# Designing a minibinder against a plasmid pRiA4b ORF-3 family protein

The target is a plasmid pRiA4b ORF-3 family protein from an Actinomycetes bacterium.

Target sequence: MAAETYVFRAGLGGFRGVSRKLAVRNDETLADLHQLLQFAFEWDDDHLYSFWLSGTFWDRQPGSEYTCPSPWPEPGVRSARVRLDRLGLRVGQKIAYVFDFGDEWRVRLTLAEIRPASAGACPPILDSRGEAPPQYGYDDEELAETA

Starting binder, 94 residues: NLEKPIKVVAKLKKRKDFSGFVSRLPIEQYDIPPGTYKVSFTVKEEGKEPIEAEGIAEIREDGNLTMLVLPSDVDDIDSKSLVKITITKMERIN

Backbone model:
């Protein structure tokens, strides 16, 4: 299939009003989506991350979790180095994402649209709402108040 | 000493006031209750000799694992690198 564009809405957990609309090609991977999330939320990509295609954070169902590529793979956990078009995603699909297992930056992703190749090139960030909170060196009280 | 050492993949998280490894326990391999533990472990970067460290591990109900260490114990570890951690000794504390 020629390069379709998957459009995700990405809501930042704990921060009402902070969201992004993201465009990735169907032949890009979950690891590429991770890189776009890093860019969109202004993170330094300095921690572990995982996706759960079930839409449930920390889902323990075998095969639900796709984690950062590693030379030491864990049984029951898949690599994020997998093409989006190999995952059987459909419009409306919910995907949970966590970056930094200590600080737990949670993102709820929804596959909002699949654009055909005939729609042409698409900027990777289609919409941006709310200012991204600082990753480090911020007042922890501010993070707690947005819950 | 643990009869079955705990092995996890982690990254080093460095801040000016602490250093720590962040990871998660595989749920099918280990039956470790949530809590705080005194730990002895090794850290392995690809292509380098393992180093030994001691620290305090916090294990949450969801399996998240944070191990706090002295910054000097991990001076030479690249914070952008994945590491393999092998926990060899662990003692529950409050």
């Amino acid at each position: 299939m020629a390069a379709e564009t998957y459009v995700f809405r990405a809501g930042l957990g704990g921060f009402r009003g902070v969201s992004r609309k993201l465009a990735v090609r169907n032949d890009e991977t979950l690891a590429d989506l991770h890189q776009l999330l890093q860019f969109a939320f202004e993170w330094d990509d300095d921690h572990l991350y995982s996706f759960w295609l079930s839409g449930t954070f920390w889902d323990r169902q075998p095969g639900s979790e796709y984690t950062c590529p590693s030379p030491w793979p864990e049984p029951g956990v898949r690599s994020a180095r997998v093409r989006l078009d190999r995952l059987g995603l459909r419009v409306g699909q919910k995907i949970a994402y966590v970056f930094d297992f200590g600080d737990e930056w949670r993102v709820r992703l929804t596959l909002a649209e699949i654009r055909p190749a005939s729609a042409g090139a698409c900027p990777p960030i289609l919409d941006s709402r709310g200012e991204a909170p600082p990753q480090y060196g911020y007042d922890d009280e501010e993070l707690a108040e947005t819950a | 000493n643990l009869e079955k050492p705990i092995k996890v993949v982690a990254k080093l998280k460095k801040r000016k006031d602490f250093s720590g490894f962040v990871s998660r326990l595989p749920i099918e391999q280990y039956d470790i209750p949530p809590g705080t533990y005194k730990v002895s472990f090794t850290v392995k970067e690809e292509g380098k000799e393992p180093i030994e460290a001691e620290g305090i591990a916090e294990i949450r109900e969801d399996g998240n694992l944070t191990m706090l260490v002295l910054p000097s114990d991990v001076d030479d570890i690249d914070s952008k690198s994945l590491v393999k951690i092998t926990i060899t000794k662990m003692e529950r504390i409050n």

Every structure and outcome here comes from comparing computer-predicted complexes, and none is measured.

## Around the target's Trp58 and Phe101

We begin with p.Arg24Ala/p.Pro26Lys/p.Val83Gln. The binder's Arg24, in strand 3, lies against target Trp58 and Phe101, while Pro26 grazes target Glu74 and Val83 grazes Trp72. Is this variant a weaker or stronger partner? Weaker, the prediction says, with no dependable pose. Alanine cannot cover aromatic rings as arginine does, which may contribute.

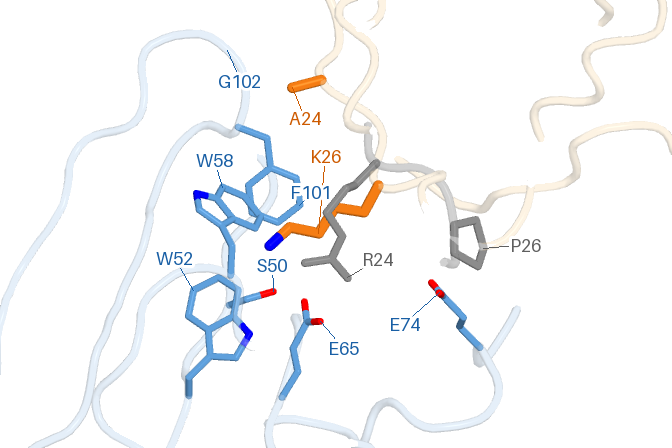
Changes p.Arg24Ala/p.Pro26Lys, laid onto the earlier pose near target Trp58, Glu74 and Phe101, with old side chains gray, new ones orange and target residues blue. These views use one predicted model apiece and draw its polar contacts as dashes; a bond that most other predictions lack is treated as absent in the text.

Next comes p.Val22Leu/p.Glu46Gly/p.Glu61Val. Val22 rests on target Phe101, the loop residue Glu46 on target Pro71 and Trp72, and Glu61 brushes target Arg60. How does the variant bind compared with the current lead, still the starting design? More weakly, in the model, and its placement is uncertain. Glycine removes a packing side chain and loosens the loop, one possible cause.

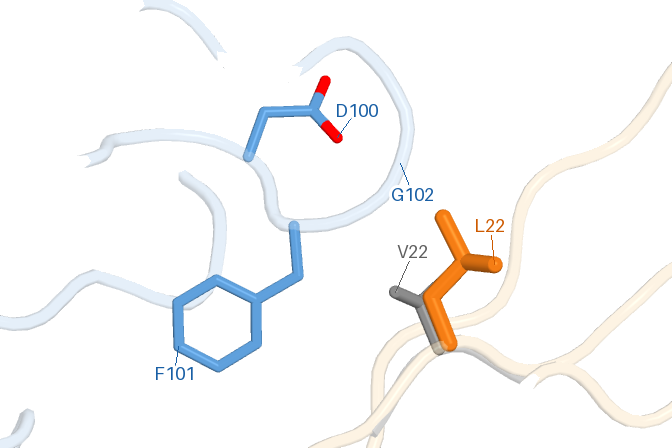
Change p.Val22Leu beside target Asp100, Phe101 and Gly102.

In p.Arg24Met/p.Arg60Tyr, the binder gives up the arginine on target Trp58 and Phe101 and its own Arg60, which forms a salt bridge with target Glu104. Does this leave binding unchanged? No, predicted binding goes down, and no clear arrangement emerges. Both changes remove positive charge facing an acidic target.

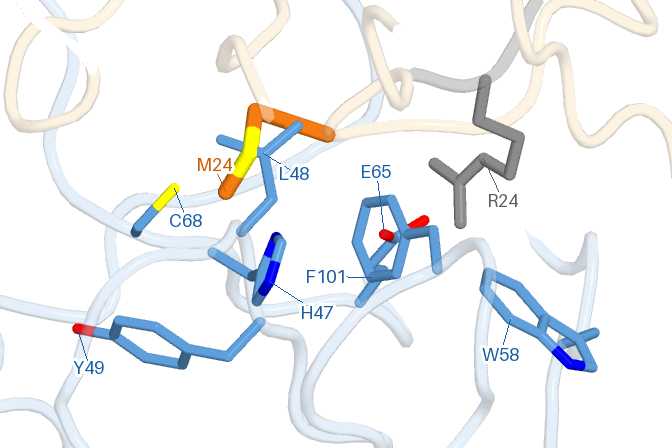
Change p.Arg24Met, laid onto the earlier pose near target Trp58, Glu65 and Phe101.

## The His47 and Trp72 loops and their surroundings

Consider p.Lys11His/p.Glu46Phe, where the binder's Lys11 lies on target His47 and its Glu46 on Pro71 and Trp72. Does the variant gain or lose affinity? It is predicted to lose some, and cannot be placed reliably. Histidine is shorter than lysine and mostly neutral, so it may suit this aspartate-rich loop less well, though the phenylalanine could equally be responsible.

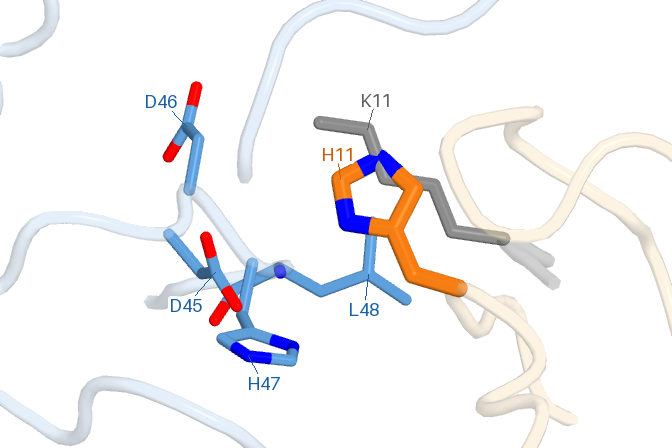
Change p.Lys11His beside target Asp45, Asp46, His47 and Leu48.

With p.Pro26His/p.Lys84Glu, we replace the proline skimming target Glu74 and the strand 7 lysine resting on target Trp72. Is this a weaker or stronger partner? Weaker, it appears from the model, which finds no settled pose. Exchanging a positive charge for a negative one may be costly against so acidic a surface.

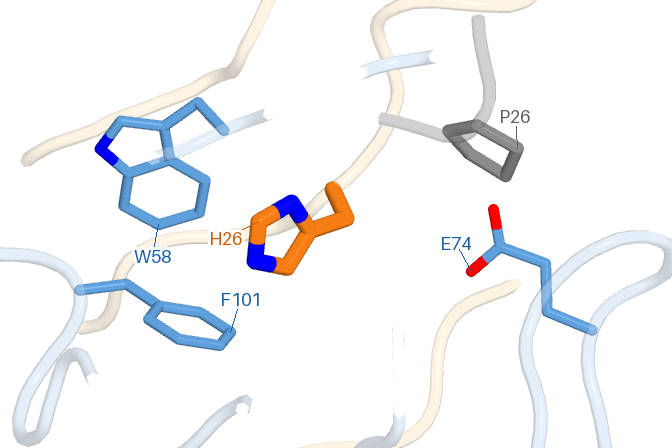
Change p.Pro26His, laid onto the earlier pose near target Trp58, Glu74 and Phe101.

Now p.Arg24Ile/p.Arg60His revisits the binder arginines that meet target Trp58, Phe101 and Glu104. How does it compare with the current lead? It is expected to bind more weakly, with its position unresolved. As with methionine and tyrosine, uncharged or mostly uncharged replacements seem insufficient, although we cannot separate the two sites.

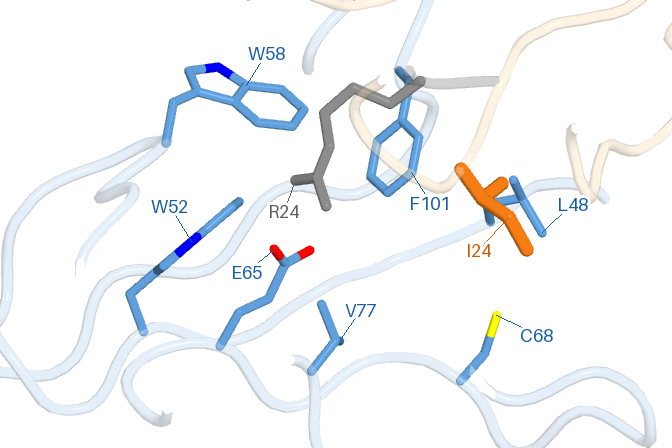
Change p.Arg24Ile, laid onto the earlier pose near target Trp58, Glu65 and Phe101.

In p.Met67Ile/p.Lys84Leu, the binder's Met67, in strand 6, has no lasting contact with the target, while Lys84 lies on target Trp72. Is binding unchanged? No, computed binding goes up, and this becomes the current lead. Ile67 still makes no consistent contact, Leu84 keeps the packing on Trp72, and binder Arg24 gains a salt bridge to target Glu74. Leucine plausibly suits the indole ring, but isoleucine could also help indirectly.

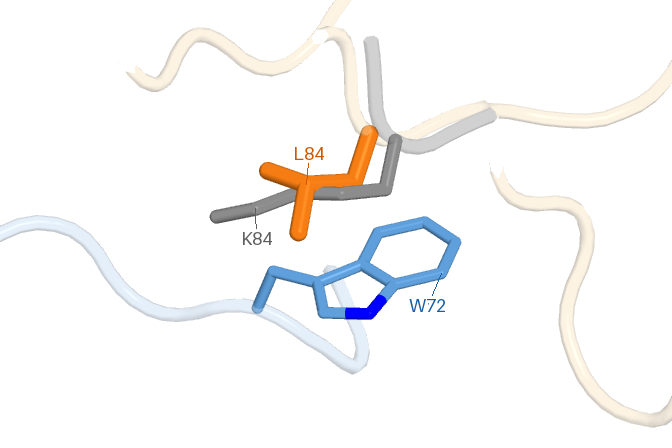
Change p.Lys84Leu beside target Trp72.

Take p.Arg24Glu/p.Glu28Pro. In this lead, binder Arg24 both covers target Trp58 and Phe101 and pairs with Glu65 and Glu74; binder Glu28 only grazes target Arg60. Does the variant gain or lose affinity? It loses a great deal in the prediction, leaving no trustworthy pose. A glutamate placed among glutamates probably turns attraction into repulsion, and proline may also distort the loop.

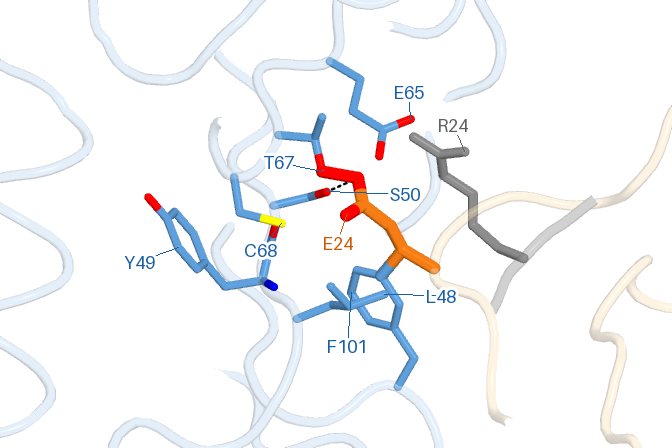
Change p.Arg24Glu near target Leu48, Glu65, Thr67 and Phe101.

The next step is p.Lys11His/p.Ser23Gln/p.Leu82Tyr. Lys11 rests on target Asp46 and His47, Ser23 brushes target Leu48 and Phe101, and Leu82 sits on target Ser70. Weaker partner or stronger? Much weaker, by prediction, and the model cannot seat it with confidence. Histidine again displaces a positive charge, while glutamine and tyrosine add bulk that may not fit.

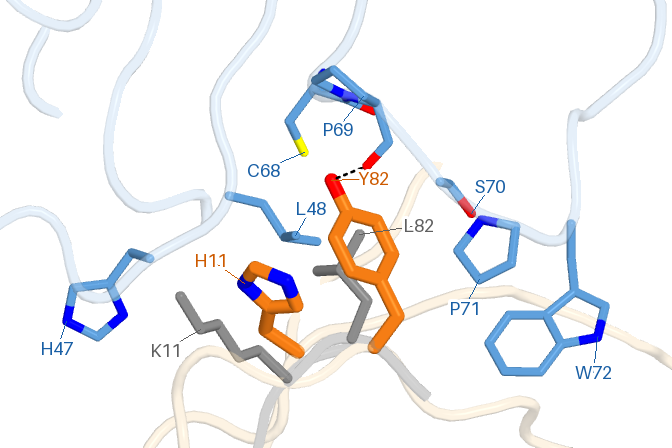
Changes p.Leu82Tyr and p.Lys11His near target His47, Leu48, Ser70 and Trp72.

## The acidic stretch from Asp100 to Glu104 and the Glu74 loop

In p.Val9Ile/p.Lys13Arg/p.Leu65Lys, the binder's Val9, in strand 1, touches target Trp72; Lys13, in strand 2, lies on target His47 and Tyr136; and Leu65, in strand 6, has no regular partner. How does this variant bind beside the current lead? Far more tightly, the model predicts, so all three changes are carried forward.

Ile9 spreads across target Leu48, Ser70, Trp72 and Glu74. Arg13 stays on His47 and forms salt bridges with Asp100 and Asp103. Lys65 lies along target Trp58 and pairs with Glu104, despite the like charge of target Arg106 nearby. Its hydrocarbon stem and charged tip seem well matched to a ring beside an acid, though this step alone cannot apportion credit.

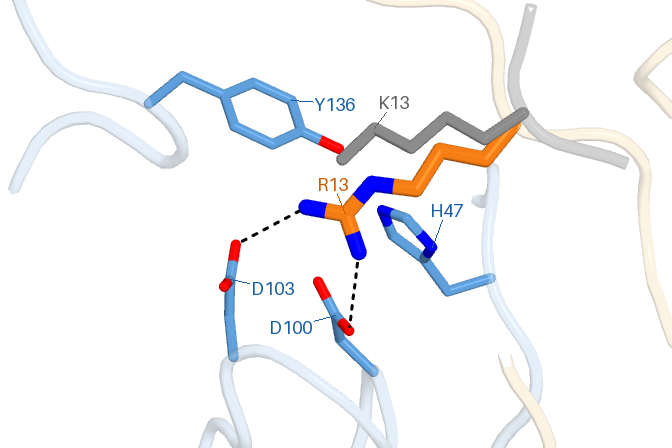
Change p.Lys13Arg near target His47, Asp100, Asp103 and Tyr136.

Then comes p.Gln29Leu/p.Lys65Tyr. The binder's Gln29 rests on target Pro75 and hydrogen-bonds to its backbone, while Lys65 spans target Trp58 and Glu104. Does binding stay as it is? No, it falls sharply in the model, and the pose becomes doubtful. Leucine cannot make that hydrogen bond, nor tyrosine that salt bridge, so either loss could matter.

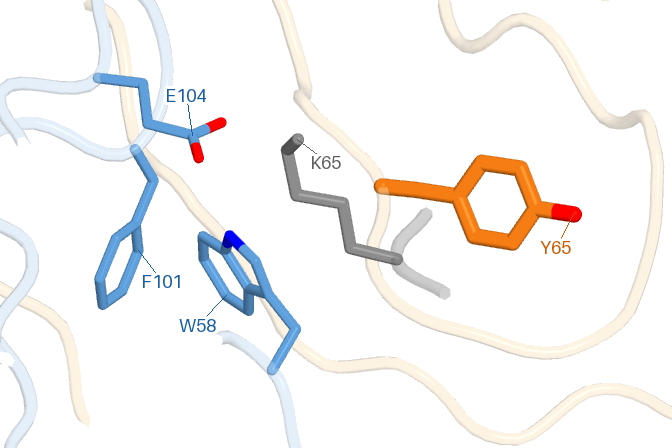
Change p.Lys65Tyr, laid onto the earlier pose near target Trp58, Phe101 and Glu104.

In p.Arg24Glu/p.Val83Arg, Arg24 starts on target Trp58 and Phe101, paired with Glu65 and Glu74, and Val83 just reaches target Trp72. Is affinity gained or lost? Predicted affinity drops steeply, with no convincing placement. An arginine added elsewhere apparently cannot offset the charge reversal, and may bring its own cost.

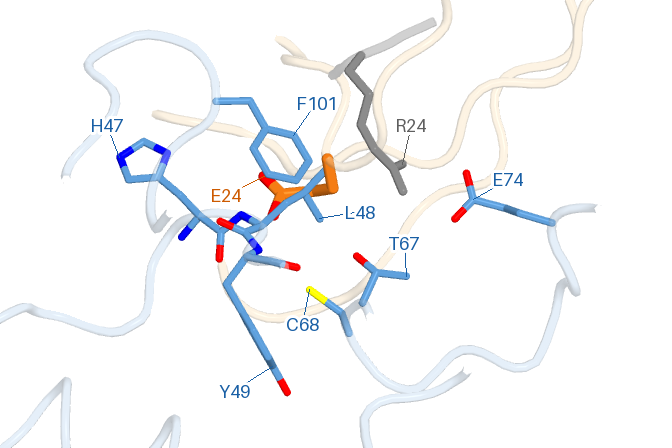
Change p.Arg24Glu, laid onto the earlier pose near target Thr67, Glu74 and Phe101.

With p.Lys16Gln/p.Arg24Glu/p.Glu45Ala, the same arginine changes alongside two loop residues: Lys16, which has no stable target contact, and Glu45, which skims target Trp72. Is the variant a weaker or stronger partner? Far weaker, as modelled, and again without a reliable pose. Three different combinations containing Glu24 now fare badly, making it the likeliest cause, though it is never tested alone.

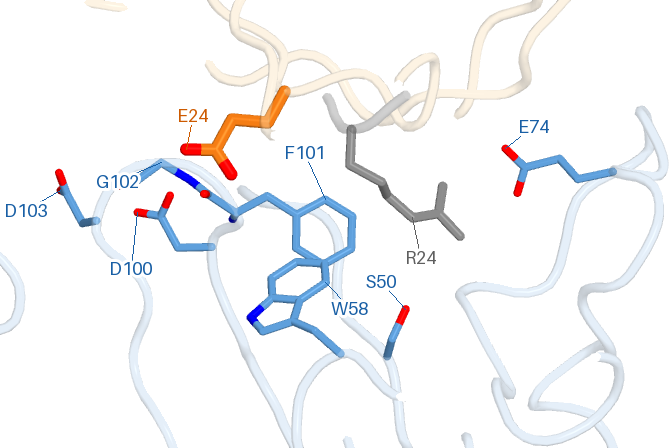
Change p.Arg24Glu, laid onto the earlier pose near target Trp58, Glu74, Asp100 and Phe101.

## The loop at the target's Arg60

Now consider p.Ile27Pro/p.Glu28Asp. In this binder loop, Ile27 leans on target Arg60 and Glu28 scarcely reaches it. How does the variant bind relative to the current lead? Much more tightly, according to the prediction, and it takes over as lead.

Pro27 keeps the contact with target Arg60, and Asp28 forms a salt bridge with it. Binder Pro26 settles against target Glu74, and Ile9 gains a backbone hydrogen bond to that residue, while Lys80 loses one to the backbone of target Asp44. Proline may stiffen the loop and present the shorter acid favorably, but the two changes are not separated.

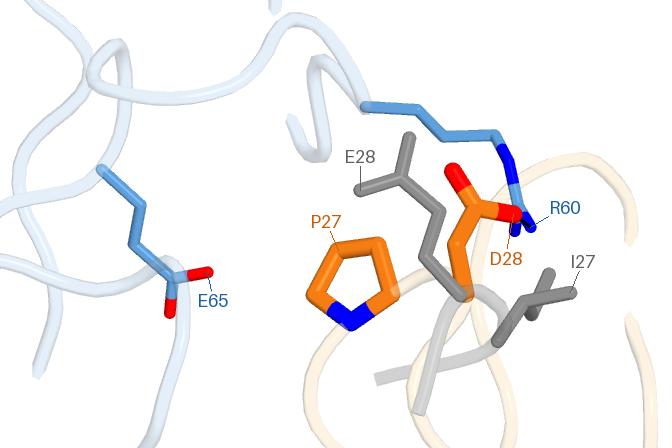
Changes p.Ile27Pro/p.Glu28Asp near target Arg60 and Glu65, with the old binder laid onto the new pose.

In p.Ala10Tyr/p.Asp28Trp, the binder's Ala10 brushes target Leu48, and Asp28 holds the salt bridge to target Arg60. Is binding unchanged? No, computed binding goes down substantially. Tyr10 still only brushes Leu48. Trp28 covers target Arg60, Gln61, Pro62, Gly76 and Val77 and hydrogen-bonds to the Pro75 backbone, but the salt bridge is gone. Binder Ile9 also leaves Leu48, and Pro26 leaves Glu74. The added bulk may shift the binder, so broader local contact need not mean a better interface.

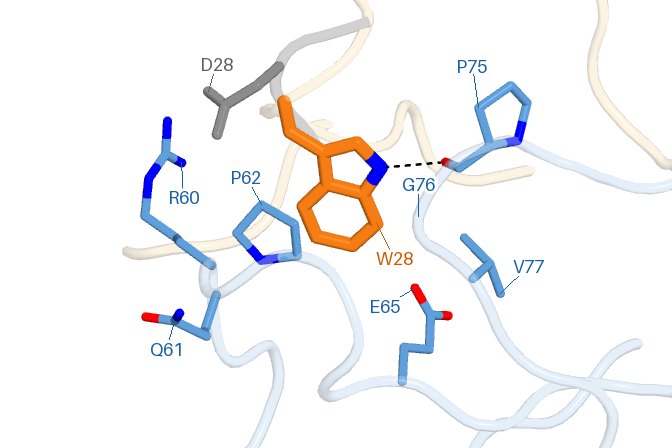
Change p.Asp28Trp among target Arg60, Gln61, Pro62, Pro75, Gly76 and Val77.

## From the target's Asp44 to Leu48

Next is p.Ala10Ser/p.Ser23Ala/p.Lys80Asn. Ala10 grazes target Leu48, Ser23 grazes Leu48 and Phe101, and the loop residue Lys80 forms a salt bridge with target Asp44. Does the variant gain or lose affinity? It is predicted to lose heavily. Ser10 remains a marginal contact, while Ala23 and Asn80 have no steady partners. Binder Val22 gains packing on Phe101, but Ile9 loses its Leu48 contact and Glu74 hydrogen bond, and Lys11 its salt bridge to target Asp45. Removing the charge at position 80 may loosen this whole edge.

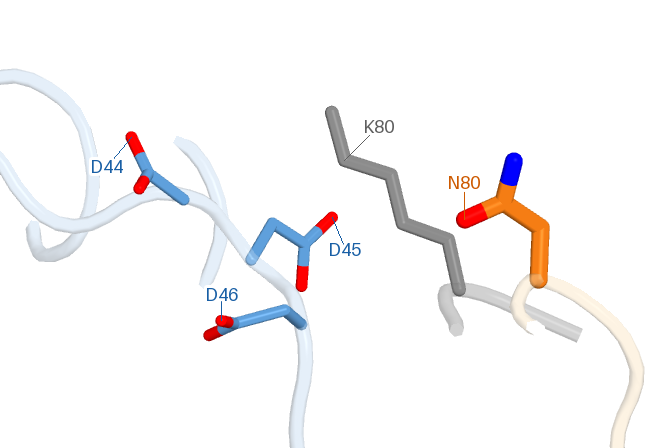
Change p.Lys80Asn beside target Asp44, Asp45 and Asp46.

In p.Lys11Arg/p.Pro26Met, Lys11 lies on target His47 and engages Asp45 through both a salt bridge and a hydrogen bond to its backbone; Pro26 rests on target Glu74. Weaker partner or stronger? Apparently neither, in the model, so the lead stays. Arg11 keeps the hydrogen bond and packs along Asp46, His47 and Leu48 without the salt bridge, and Met26 still touches Glu74. Elsewhere, binder Arg24 gains a hydrogen bond to target Thr67 while Ile9 loses some of its hold. These exchanges seem to balance.

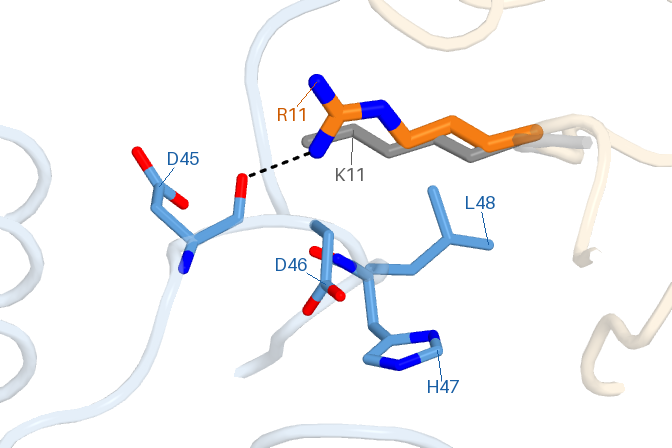
Change p.Lys11Arg beside target Asp45, Asp46, His47 and Leu48.

With p.Ile9Val/p.Arg13Lys, two positions return to their starting residues. Ile9 spans target Leu48, Ser70, Trp72 and Glu74, and Arg13 engages target His47, Asp100 and Asp103. How does this variant compare with the current lead? It is predicted to bind about equally, and is not carried forward. Val9 lacks the Leu48 contact and the backbone hydrogen bond to Glu74, and Lys13 no longer hydrogen-bonds to His47, but the remaining packing and the bridges to Asp100 and Asp103 survive. This suggests that Lys65 supplies much of the earlier three-change gain, although the loop at positions 27 and 28 now differs too.

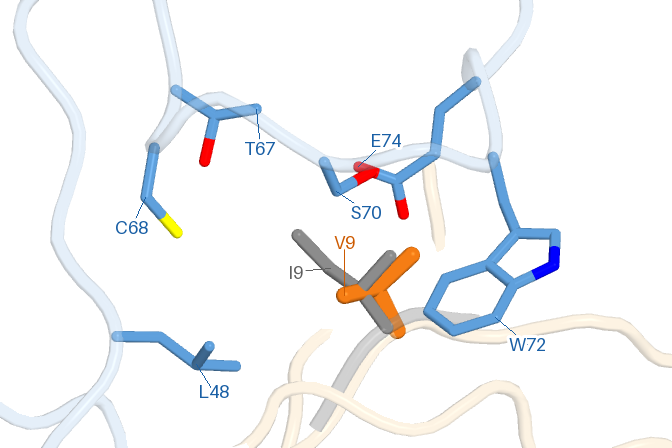
Change p.Ile9Val near target Leu48, Ser70, Trp72 and Glu74.

## The whole interface

The best design carries p.Val9Ile/p.Lys13Arg/p.Ile27Pro/p.Glu28Asp/p.Leu65Lys/p.Met67Ile/p.Lys84Leu. It has a confidently modelled interface and is predicted to bind far better than the starting design.

Final binder: NLEKPIKVIAKLRKRKDFSGFVSRLPPDQYDIPPGTYKVSFTVKEEGKEPIEAEGIAEIREDGNKTILVLPSDVDDIDSKSLVLITITKMERIN

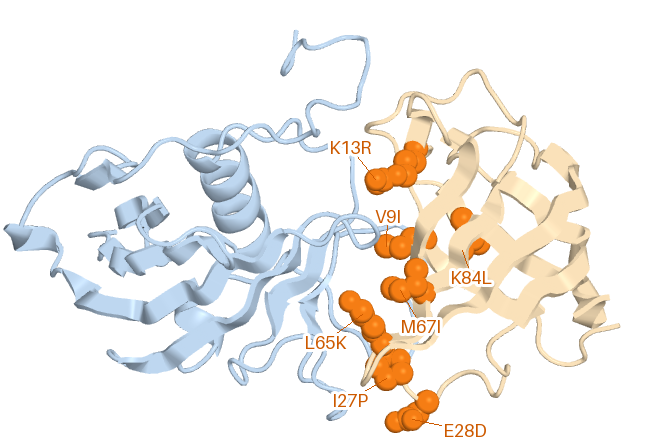
The final complex, with the target pale blue, the binder pale orange and side chains that differ from the start as orange spheres.

The predictions favor long, positively charged side chains where the target sets rings beside acids. Binder Arg24 serves target Trp58, Phe101, Glu65 and Glu74, and Lys65 serves Trp58 and Glu104. Lysine or arginine seems acceptable at binder positions 11 and 13, around target His47 and its neighboring aspartates. Binder Lys80 meets target Asp44, while Arg15 reaches Tyr136 and Asp140.

Around target Trp72, the models favor aliphatic packing, with isoleucine or valine at binder position 9 and leucine at 82 and 84. Opposite target Arg60, they favor a compact loop with Pro27 and a negatively charged Asp28, followed by Gln29 against target Pro75.

They disfavor designs that replace Arg24, especially with glutamate, remove the charge at binder positions 11, 65 or 80, or add large rings at 10 and 28. Because every step combines changes, these preferences for single positions remain inferences.